The target was a universal stress protein from Nitrospirota, or possibly one domain of it: MKIETILYPTDFSEGSRAALSYAETLARDYKTVLVLLYVVPDVPAARWYVPPEAVSRMFDDLEKSAAREMEKLKSEVSGVKAIETRIAHGTAYEEIIRTARDVKADLIVIGTHGRRGVDHLIFGSTAERVVRDAPCPVVTVRIPEHRR

The starting design was a minibinder of 71 residues: MERIERMLRGQSPEFQRAFREMEREIREELRGGDVDEIIRVARRYARENDFDLEEYFILLLMAFFVFYEMQ

In silico complex, binder last:
């Protein structure tokens, strides 16, 4: 089996960052392209309470912040064949799967817990959906409780 | 109002405390403010509390809910 591209979705949480360490090790060992993905959540309900211009500004600011965090993450990775960053907008599991197809990922490495391990709105249920529908093998990474 | 409380219940005590401080500032000082001021305030509270990107996003969304509820 030949692994050339690994997809790593992140929400920049500690749970997600534990998955990064694993993805980086695999990408380094197999000399792969490592694709970092962040999905900006879609919040349809915001449009009912916040004017469209303000919603646009909110997401622009979030995308700029995400890009800054992605560059920081990218700078922490070494020894891989290449590293790419992508920022998508939408439903996390759908965009993860779409990106995996687009980049022809041979492996997805994803954390099973998001922020603090108790908030499952974004990555808890996302991992389950990705495992079910991914076009390639998925490695799920859990953080030992005492590690942080 | 009720939406804000529901969103808060899913967050840490640290987040809830920061939000309440930010909410008070918005209600007391930003009645005539604009979008840029709301973003600046939310970003400041997120930075001061070392919030990650998801926490910042939720805080920013809640800041806009407070601001536009006042209008």
């Amino acid at each position: 089996m030949k692994i050339e591209t690994i997809l790593y979705p992140t929400d920049f949480s500690e749970g997600s960052r534990a998955a990064l360490s694993y993805a980086e090790t695999l990408a380094r060992d197999y000399k792969t392209v490592l694709v970092l993905l962040y999905v900006v959540p879609d919040v349809p309900a915001a449009r009912w309470y916040v004017p469209p211009e303000a919603v646009s500004r909110m997401f622009d600011d979030l995308e700029k912040s995400a890009a800054r965090e992605m560059e920081k993450l990218k700078s922490e990775v070494s020894g891989v064949k290449a590293i790419e960053t992508r920022i998508a907008h939408g439903t996390a599991y759908e965009e993860i799967i779409r990106t995996a197809r687009d980049v022809k990922a041979d492996l997805i490495v994803i954390g099973t817990h998001g922020r603090r391990g108790v908030d499952h709105l974004i990555f808890g249920s996302t991992a389950e959906r990705v495992v079910r529908d991914a076009p390639c093998p998925v490695v799920t990474v859990r953080i030992p409780e005492h590690r942080r | 109002m009720e939406r804000i409380e529901r969103m808060l219940r899913g967050q840490s005590p640290e987040f809830q405390r920061a939000f309440r401080e930010m909410e008070r500032e918005i209600r007391e000082e930003l009645r005539g403010g604009d979008v840029d001021e709301i973003i600046r305030v939310a970003r400041r509270y997120a930075r001061e509390n070392d919030f990650d990107l998801e926490e910042y996003f939720i805080l920013l969304l809640m800041a806009f809910f407070v601001f536009y509820e006042m209008q």

The site was largely helical. On the target, Ala46, Tyr49, Val50, Pro51, Ala54 and Met58 formed a mostly nonpolar surface that continued toward Phe12, Tyr38, Pro41 and Leu62, with the charged Arg57 and Asp61 alongside. The binder laid its fourth helix along this surface, while its third helix formed salt bridges from Asp36 to the target's Arg57 and from Arg43 to the target's Asp61.

All structures and binding changes described here were a computer model's predictions, not observations. Each step edited the incumbent, meaning the best design so far, and was compared with it.

The first step combined R3Y, L53M and Y68F. Arg3, in the binder's first helix, had hydrogen-bonded to the target's Tyr49. In the fourth helix, Leu53 had touched the target's Phe12, Tyr38, Leu62, Ser65 and Ala66, and Tyr68 its Val50, Pro51 and Ala54. The modelled interaction got stronger, and this variant became the incumbent. Tyr3 lay against the target's Ala45 and Tyr49, while Met53 and Phe68 had much the same neighbours as before. Better nonpolar packing may have helped, but no single edit could be credited.

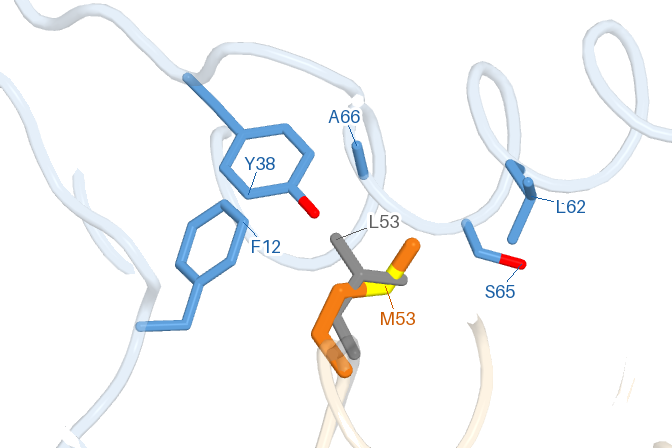
L53M beside the target's Phe12, Tyr38, Leu62, Ser65 and Ala66, with the old side chain gray, the new one orange and target residues blue. Only one of the repeated predictions is pictured each time, with dashes for its possible hydrogen bonds; only those that persist from model to model count as bonds in the text.

Next, F65Y added a hydroxyl to a fourth-helix ring that rested on the target's Ala46, Tyr49 and Val50. The modelled interaction weakened. Of those partners, Tyr65 kept only Tyr49. A polar tip with no hydrogen-bond partner probably suited this greasy patch poorly.

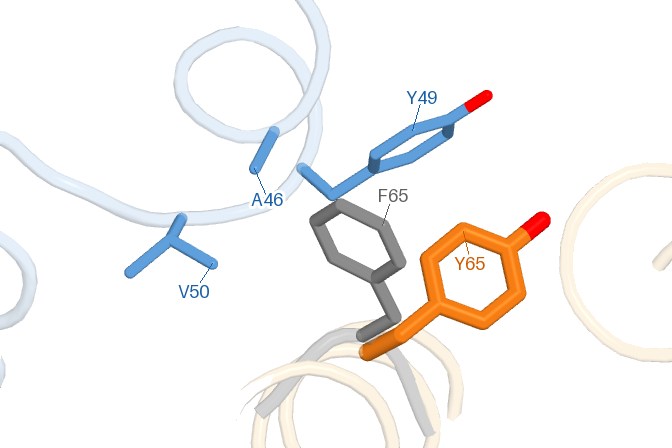
F65Y with the target's Ala46, Tyr49 and Val50.

Step three made E54I, F65Q and F68M, all in the fourth helix. The binder's Glu54 had sat near the like-charged Asp11 of the target, Phe65 on the patch around Tyr49, and Phe68 against Val50, Pro51 and Ala54. The result was a weaker modelled interaction. The pose shifted, with Ile54 meeting the target's Asp11, Arg115 and Phe123, Gln65 reaching Trp48 and the backbone of Tyr49, and Met68 touching Tyr49 and Pro51. Any benefit from removing the charge repulsion could not be separated from the other changes.

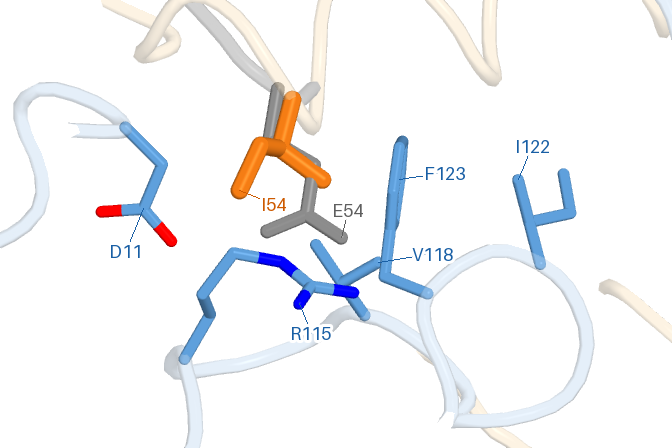
E54I among the target's Asp11, Arg115, Val118, Ile122 and Phe123.

V35E placed an acid in the third helix, where valine had touched the target's Ala54 and Arg57. This made the modelled interaction weaker. Glu35 touched Ala54 but formed no salt bridge with Arg57, and the binder's Met1, Met53 and Phe65 also lost contacts. A nearby opposite charge evidently did not guarantee a pairing.

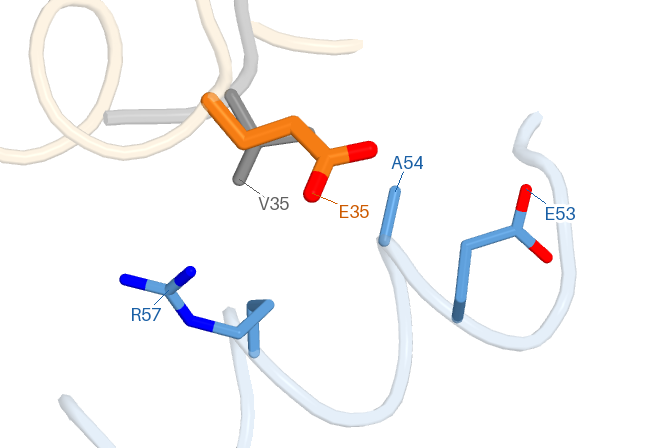
V35E near the target's Glu53, Ala54 and Arg57.

F65I exchanged the binder's ring on the target's Ala46, Tyr49 and Val50 for a branched aliphatic side chain. The modelled interaction grew stronger, and the edit joined the incumbent. Ile65 touched only Tyr49, just as Tyr65 had, so the contacts alone did not explain the difference. A compact, wholly nonpolar group may simply have fitted better than either ring.

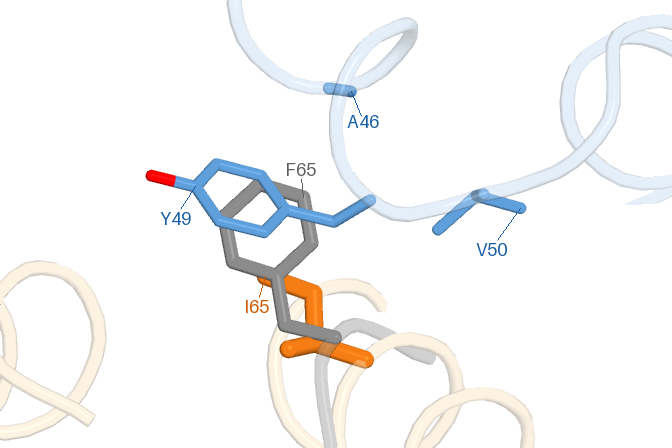
F65I with the target's Ala46, Tyr49 and Val50.

In step six, M53A shortened the binder's methionine, which in the incumbent reached the target's Phe12, Tyr38, Leu62, Ser65 and Ala66. A weaker modelled interaction followed. Ala53 touched only Phe12 and Glu69. Its methyl group probably left the pocket underfilled, and new contacts from the binder's Asp52 and Glu54 did not compensate.

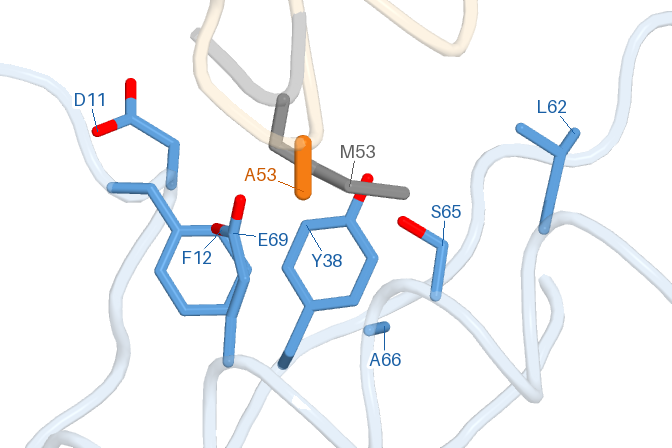
M53A with the target's Phe12, Tyr38, Leu62, Ser65, Ala66 and Glu69.

I39N put a small amide in the third helix, where isoleucine now leaned on the target's Asp61. The modelled interaction became much weaker. Asn39 still touched Asp61, so the contacts offered little explanation. Isoleucine may have sheltered the neighbouring salt bridges or steadied the binder's own helices, and asparagine is also a poor helix former.

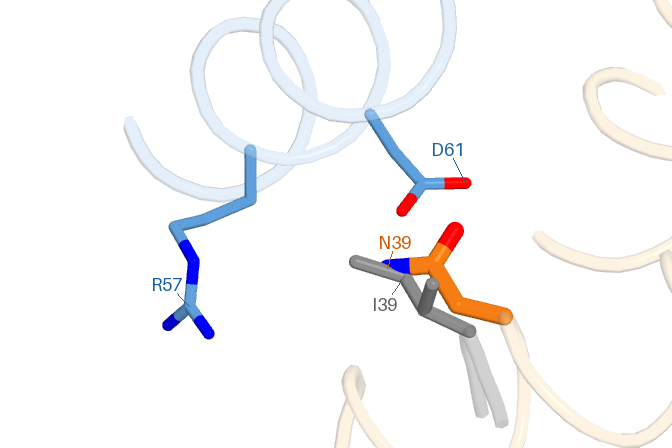
I39N beside the target's Arg57 and Asp61.

Step eight brought together Q11T, E54Y and F68M. Gln11, in a binder loop, had only grazed the target's Gly117 and Val118, Glu54 had been near its Asp11, and Phe68 had covered its Val50, Pro51 and Ala54. Together they weakened the modelled interaction greatly. Thr11 made a main-chain hydrogen bond with the target's Gly117, and Tyr54 reached Pro41, Arg115, Val118 and His120, but Met68 held only Pro51. The new contacts may have been worth less than those lost, though this step could not assign the cost.

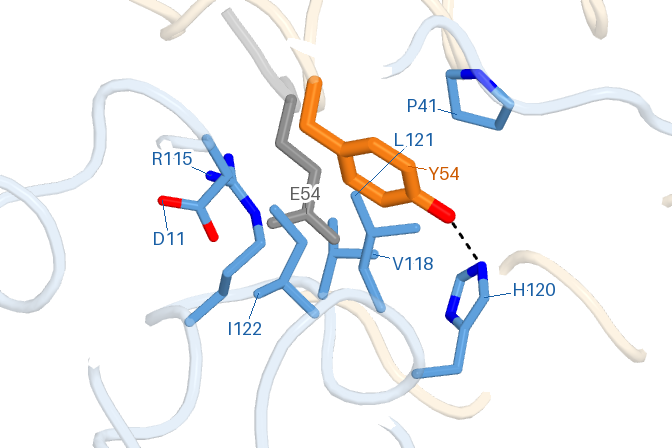
E54Y with the target's Asp11, Pro41, Arg115, Val118 and His120.

F64Q replaced the fourth-helix ring that sat among the target's Val50, Ala54 and Met58. The modelled interaction was far weaker, and the variant could not be placed on the target with confidence. With no new contacts to trust, the likeliest reading was that Phe64 anchored the helix in a nonpolar hollow where an amide would be costly to bury.

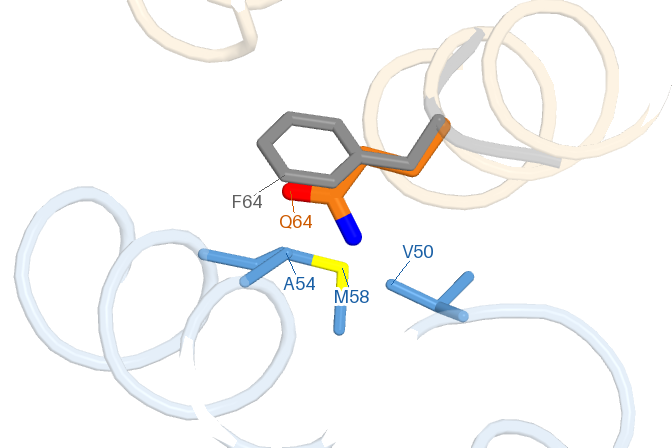
F64Q, laid onto the earlier design's pose, with the target's Val50, Ala54 and Met58.

Step ten applied E54Q, L60M and F64Q. The binder's Glu54 had faced the target's Asp11, Leu60 had touched its Met58 and Leu62, and Phe64 its Val50, Ala54 and Met58. Again the modelled interaction weakened sharply, and no reliable binding arrangement emerged. F64Q had done this alone, so the other edits could not be judged, except that they did not rescue it.

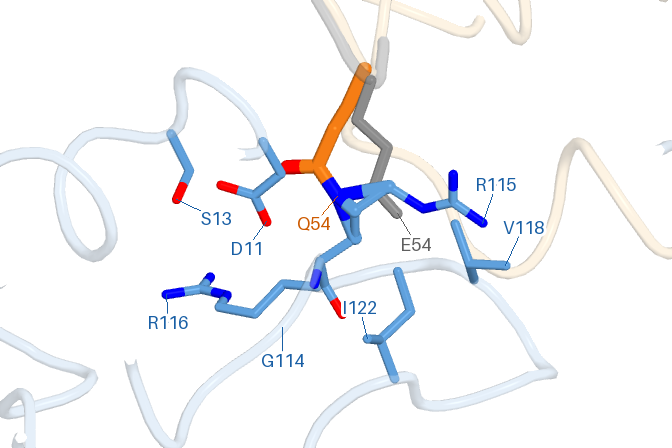
E54Q near the target's Asp11, Ser13, Arg115, Arg116 and Val118.

F68M was then tried by itself, removing the binder's ring from the target's Val50, Pro51 and Ala54. It left the modelled interaction much weaker. Met68 touched Tyr49 and Pro51 but gave up Val50 and Ala54. A flat, rigid ring probably covered this surface better than a flexible chain, since aromatic faces stack well on proline. This edit may also have accounted for much of the loss in steps three and eight.

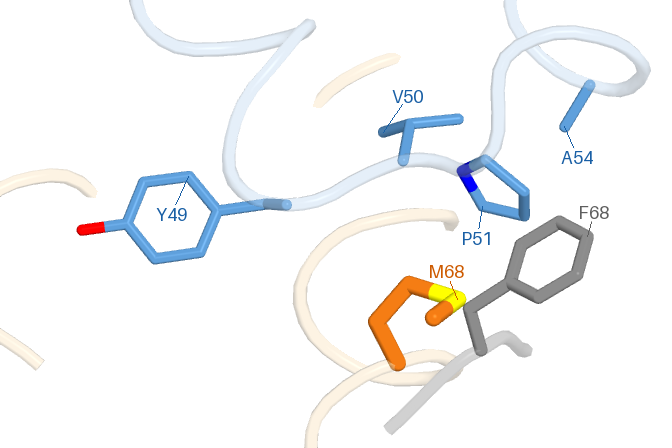
F68M with the target's Tyr49, Val50, Pro51 and Ala54.

I39Q offered a longer amide in place of the binder's isoleucine beside the target's Asp61. The modelled interaction got weaker, even though Gln39 hydrogen-bonded to both Arg57 and Asp61. Exposed hydrogen bonds often gain little over those made with water. Both amides tried here had lost ground, which suggested that the nonpolar bulk of isoleucine mattered more.

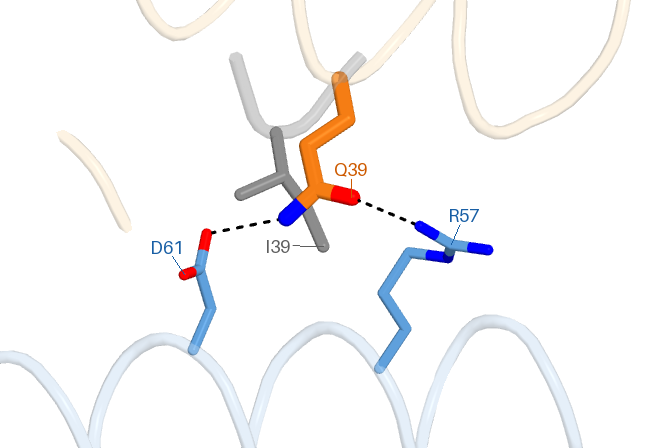
I39Q beside the target's Arg57 and Asp61.

D52E lengthened an acidic residue in a binder loop that lay at the fringe of the target's Phe12 and Ser13. The modelled interaction was essentially unchanged, and the incumbent stayed. Glu52 touched Ser13 and hydrogen-bonded to the backbone of Glu14. At this edge, the bond may merely have offset the cost of ordering a longer side chain.

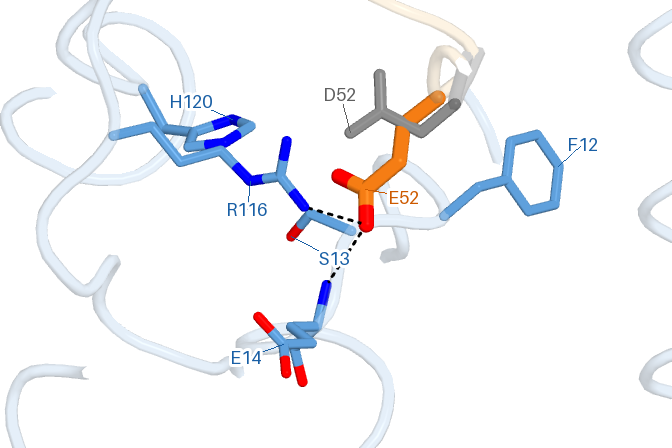
D52E near the target's Phe12, Ser13 and Glu14.

With Y3H, a smaller, more polar ring replaced the first-helix tyrosine lying against the target's Ala45 and Tyr49. The modelled interaction lost strength. His3 retained Tyr49 but no longer reached Ala45, suggesting that the broader ring was useful for spanning both.

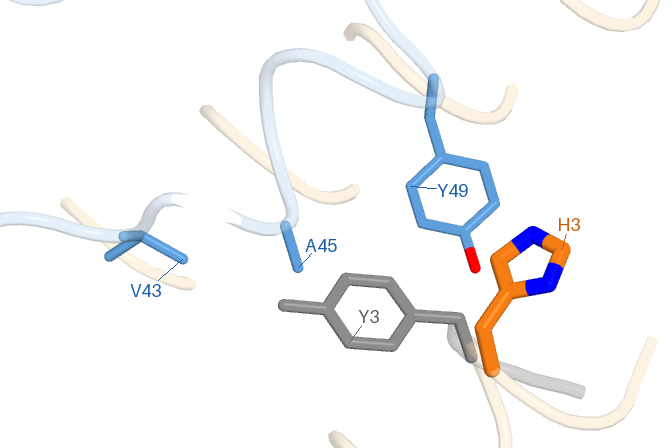
Y3H with the target's Val43, Ala45 and Tyr49.

D36Y removed the third-helix acid that formed a salt bridge with the target's Arg57. The modelled interaction came out weaker. Tyr36 lay against the arginine and hydrogen-bonded to it, but these neutral contacts apparently could not replace the attraction between opposite charges.

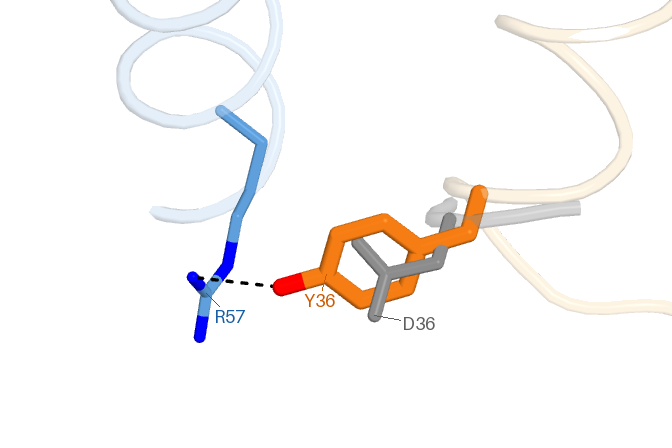
D36Y with the target's Arg57.

Step sixteen combined M1Y, Q11I and I39N. The binder's N-terminal Met1 had touched the target's Tyr49, Gln11 had brushed its Gly117 and Val118, and Ile39 had rested on its Asp61. The modelled interaction weakened a great deal, and the position of the binder became uncertain. I39N, already very costly alone, was a plausible cause, but the other edits may have contributed.

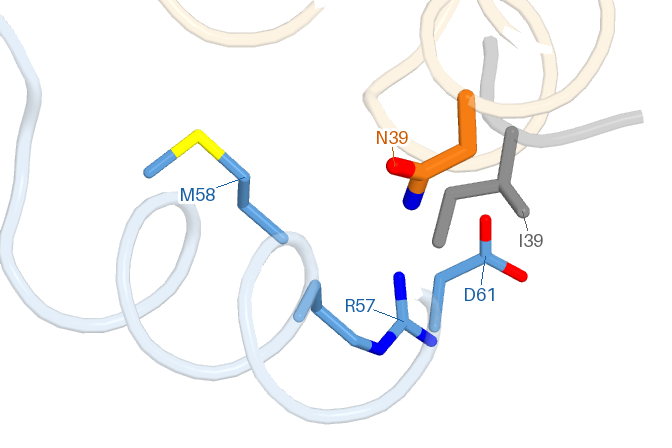
I39N with the target's Arg57, Met58 and Asp61.

V35H enlarged a third-helix valine that by now made only glancing contact with the target's Ala54 and Arg57. Here the modelled interaction turned weaker. His35 touched the target's Glu53 and Ala54, so added contact brought no benefit. Taken with V35E, this suggested that a small nonpolar residue suited the position better than a larger polar one.

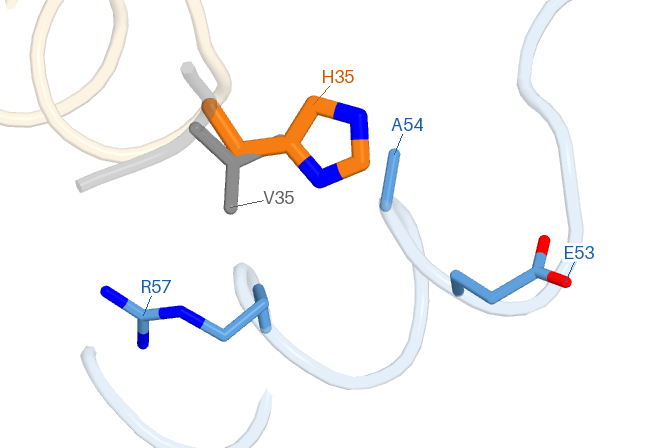
V35H near the target's Glu53, Ala54 and Arg57.

F57I trimmed a fourth-helix ring that touched the target's Pro41, Val43, Leu62 and Leu121. The modelled interaction strengthened, and this variant became the incumbent. Ile57 kept Pro41 and Leu62, the binder's Leu61 gained the target's Ala46, and its Glu54 no longer sat close to the target's Asp11. The smaller side chain may have let the helix settle more comfortably, although the Ala46 contact had also appeared in several weaker variants and could not explain the gain alone.

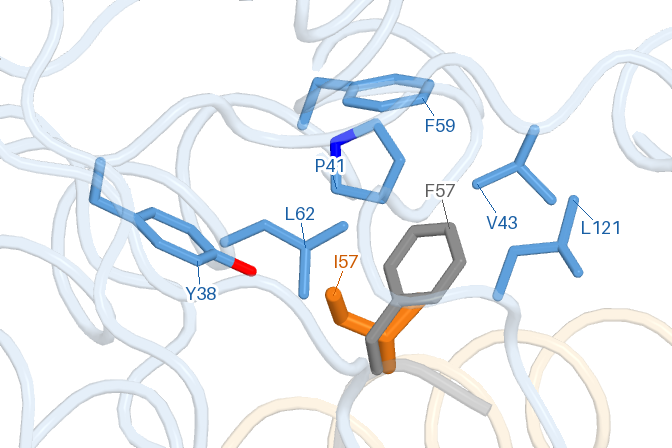
F57I with the target's Tyr38, Pro41, Val43, Phe59, Leu62 and Leu121.

That variant was the best design overall, carrying R3Y, L53M, F57I, F65I and Y68F. Its modelled interaction was far stronger than that of the starting design, and its interface was predicted with confidence.

Its sequence was: MEYIERMLRGQSPEFQRAFREMEREIREELRGGDVDEIIRVARRYARENDFDMEEYIILLLMAFIVFFEMQ

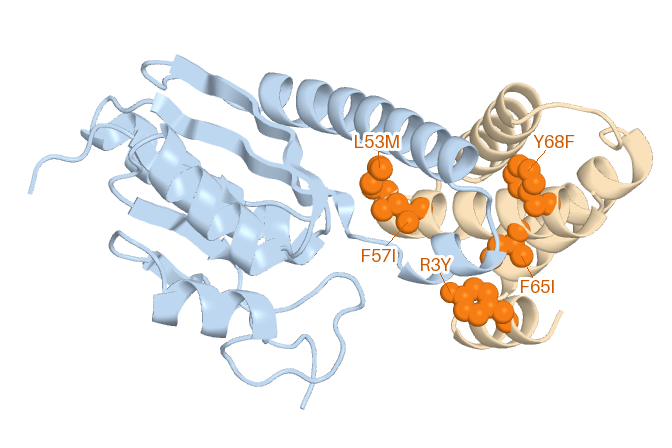
The final complex, with the target pale blue, the binder pale orange and the side chains that differ from the start as orange spheres.

The predictions favored a binder whose fourth helix presented a continuous nonpolar face, with each side chain sized to its place. Phenylalanine was preferred at binder positions 64 and 68, over the target's Val50, Pro51, Ala54 and Met58. Position 53 needed enough length, as in methionine, to fill the pocket between the target's Phe12, Tyr38 and Leu62. At positions 57 and 65, facing the target's Pro41 and Tyr49 respectively, isoleucine did better than phenylalanine despite touching less. The binder's Tyr56, Leu60 and Leu61 completed this face, though none was tested alone.

Around that core, the predictions favored tyrosine at binder position 3 against the target's Ala45 and Tyr49, nonpolar branched residues at 35 and 39, and an acid at 36 to pair with the target's Arg57. The salt bridge from the binder's Arg43 to the target's Asp61 persisted in the final design, and position 52 accepted either acid. The changes to avoid were polar groups at binder positions 35, 39, 64 and 65, a flexible chain in place of the ring at 68, a very short side chain at 53, and trading nonpolar packing or a salt bridge for extra hydrogen bonds.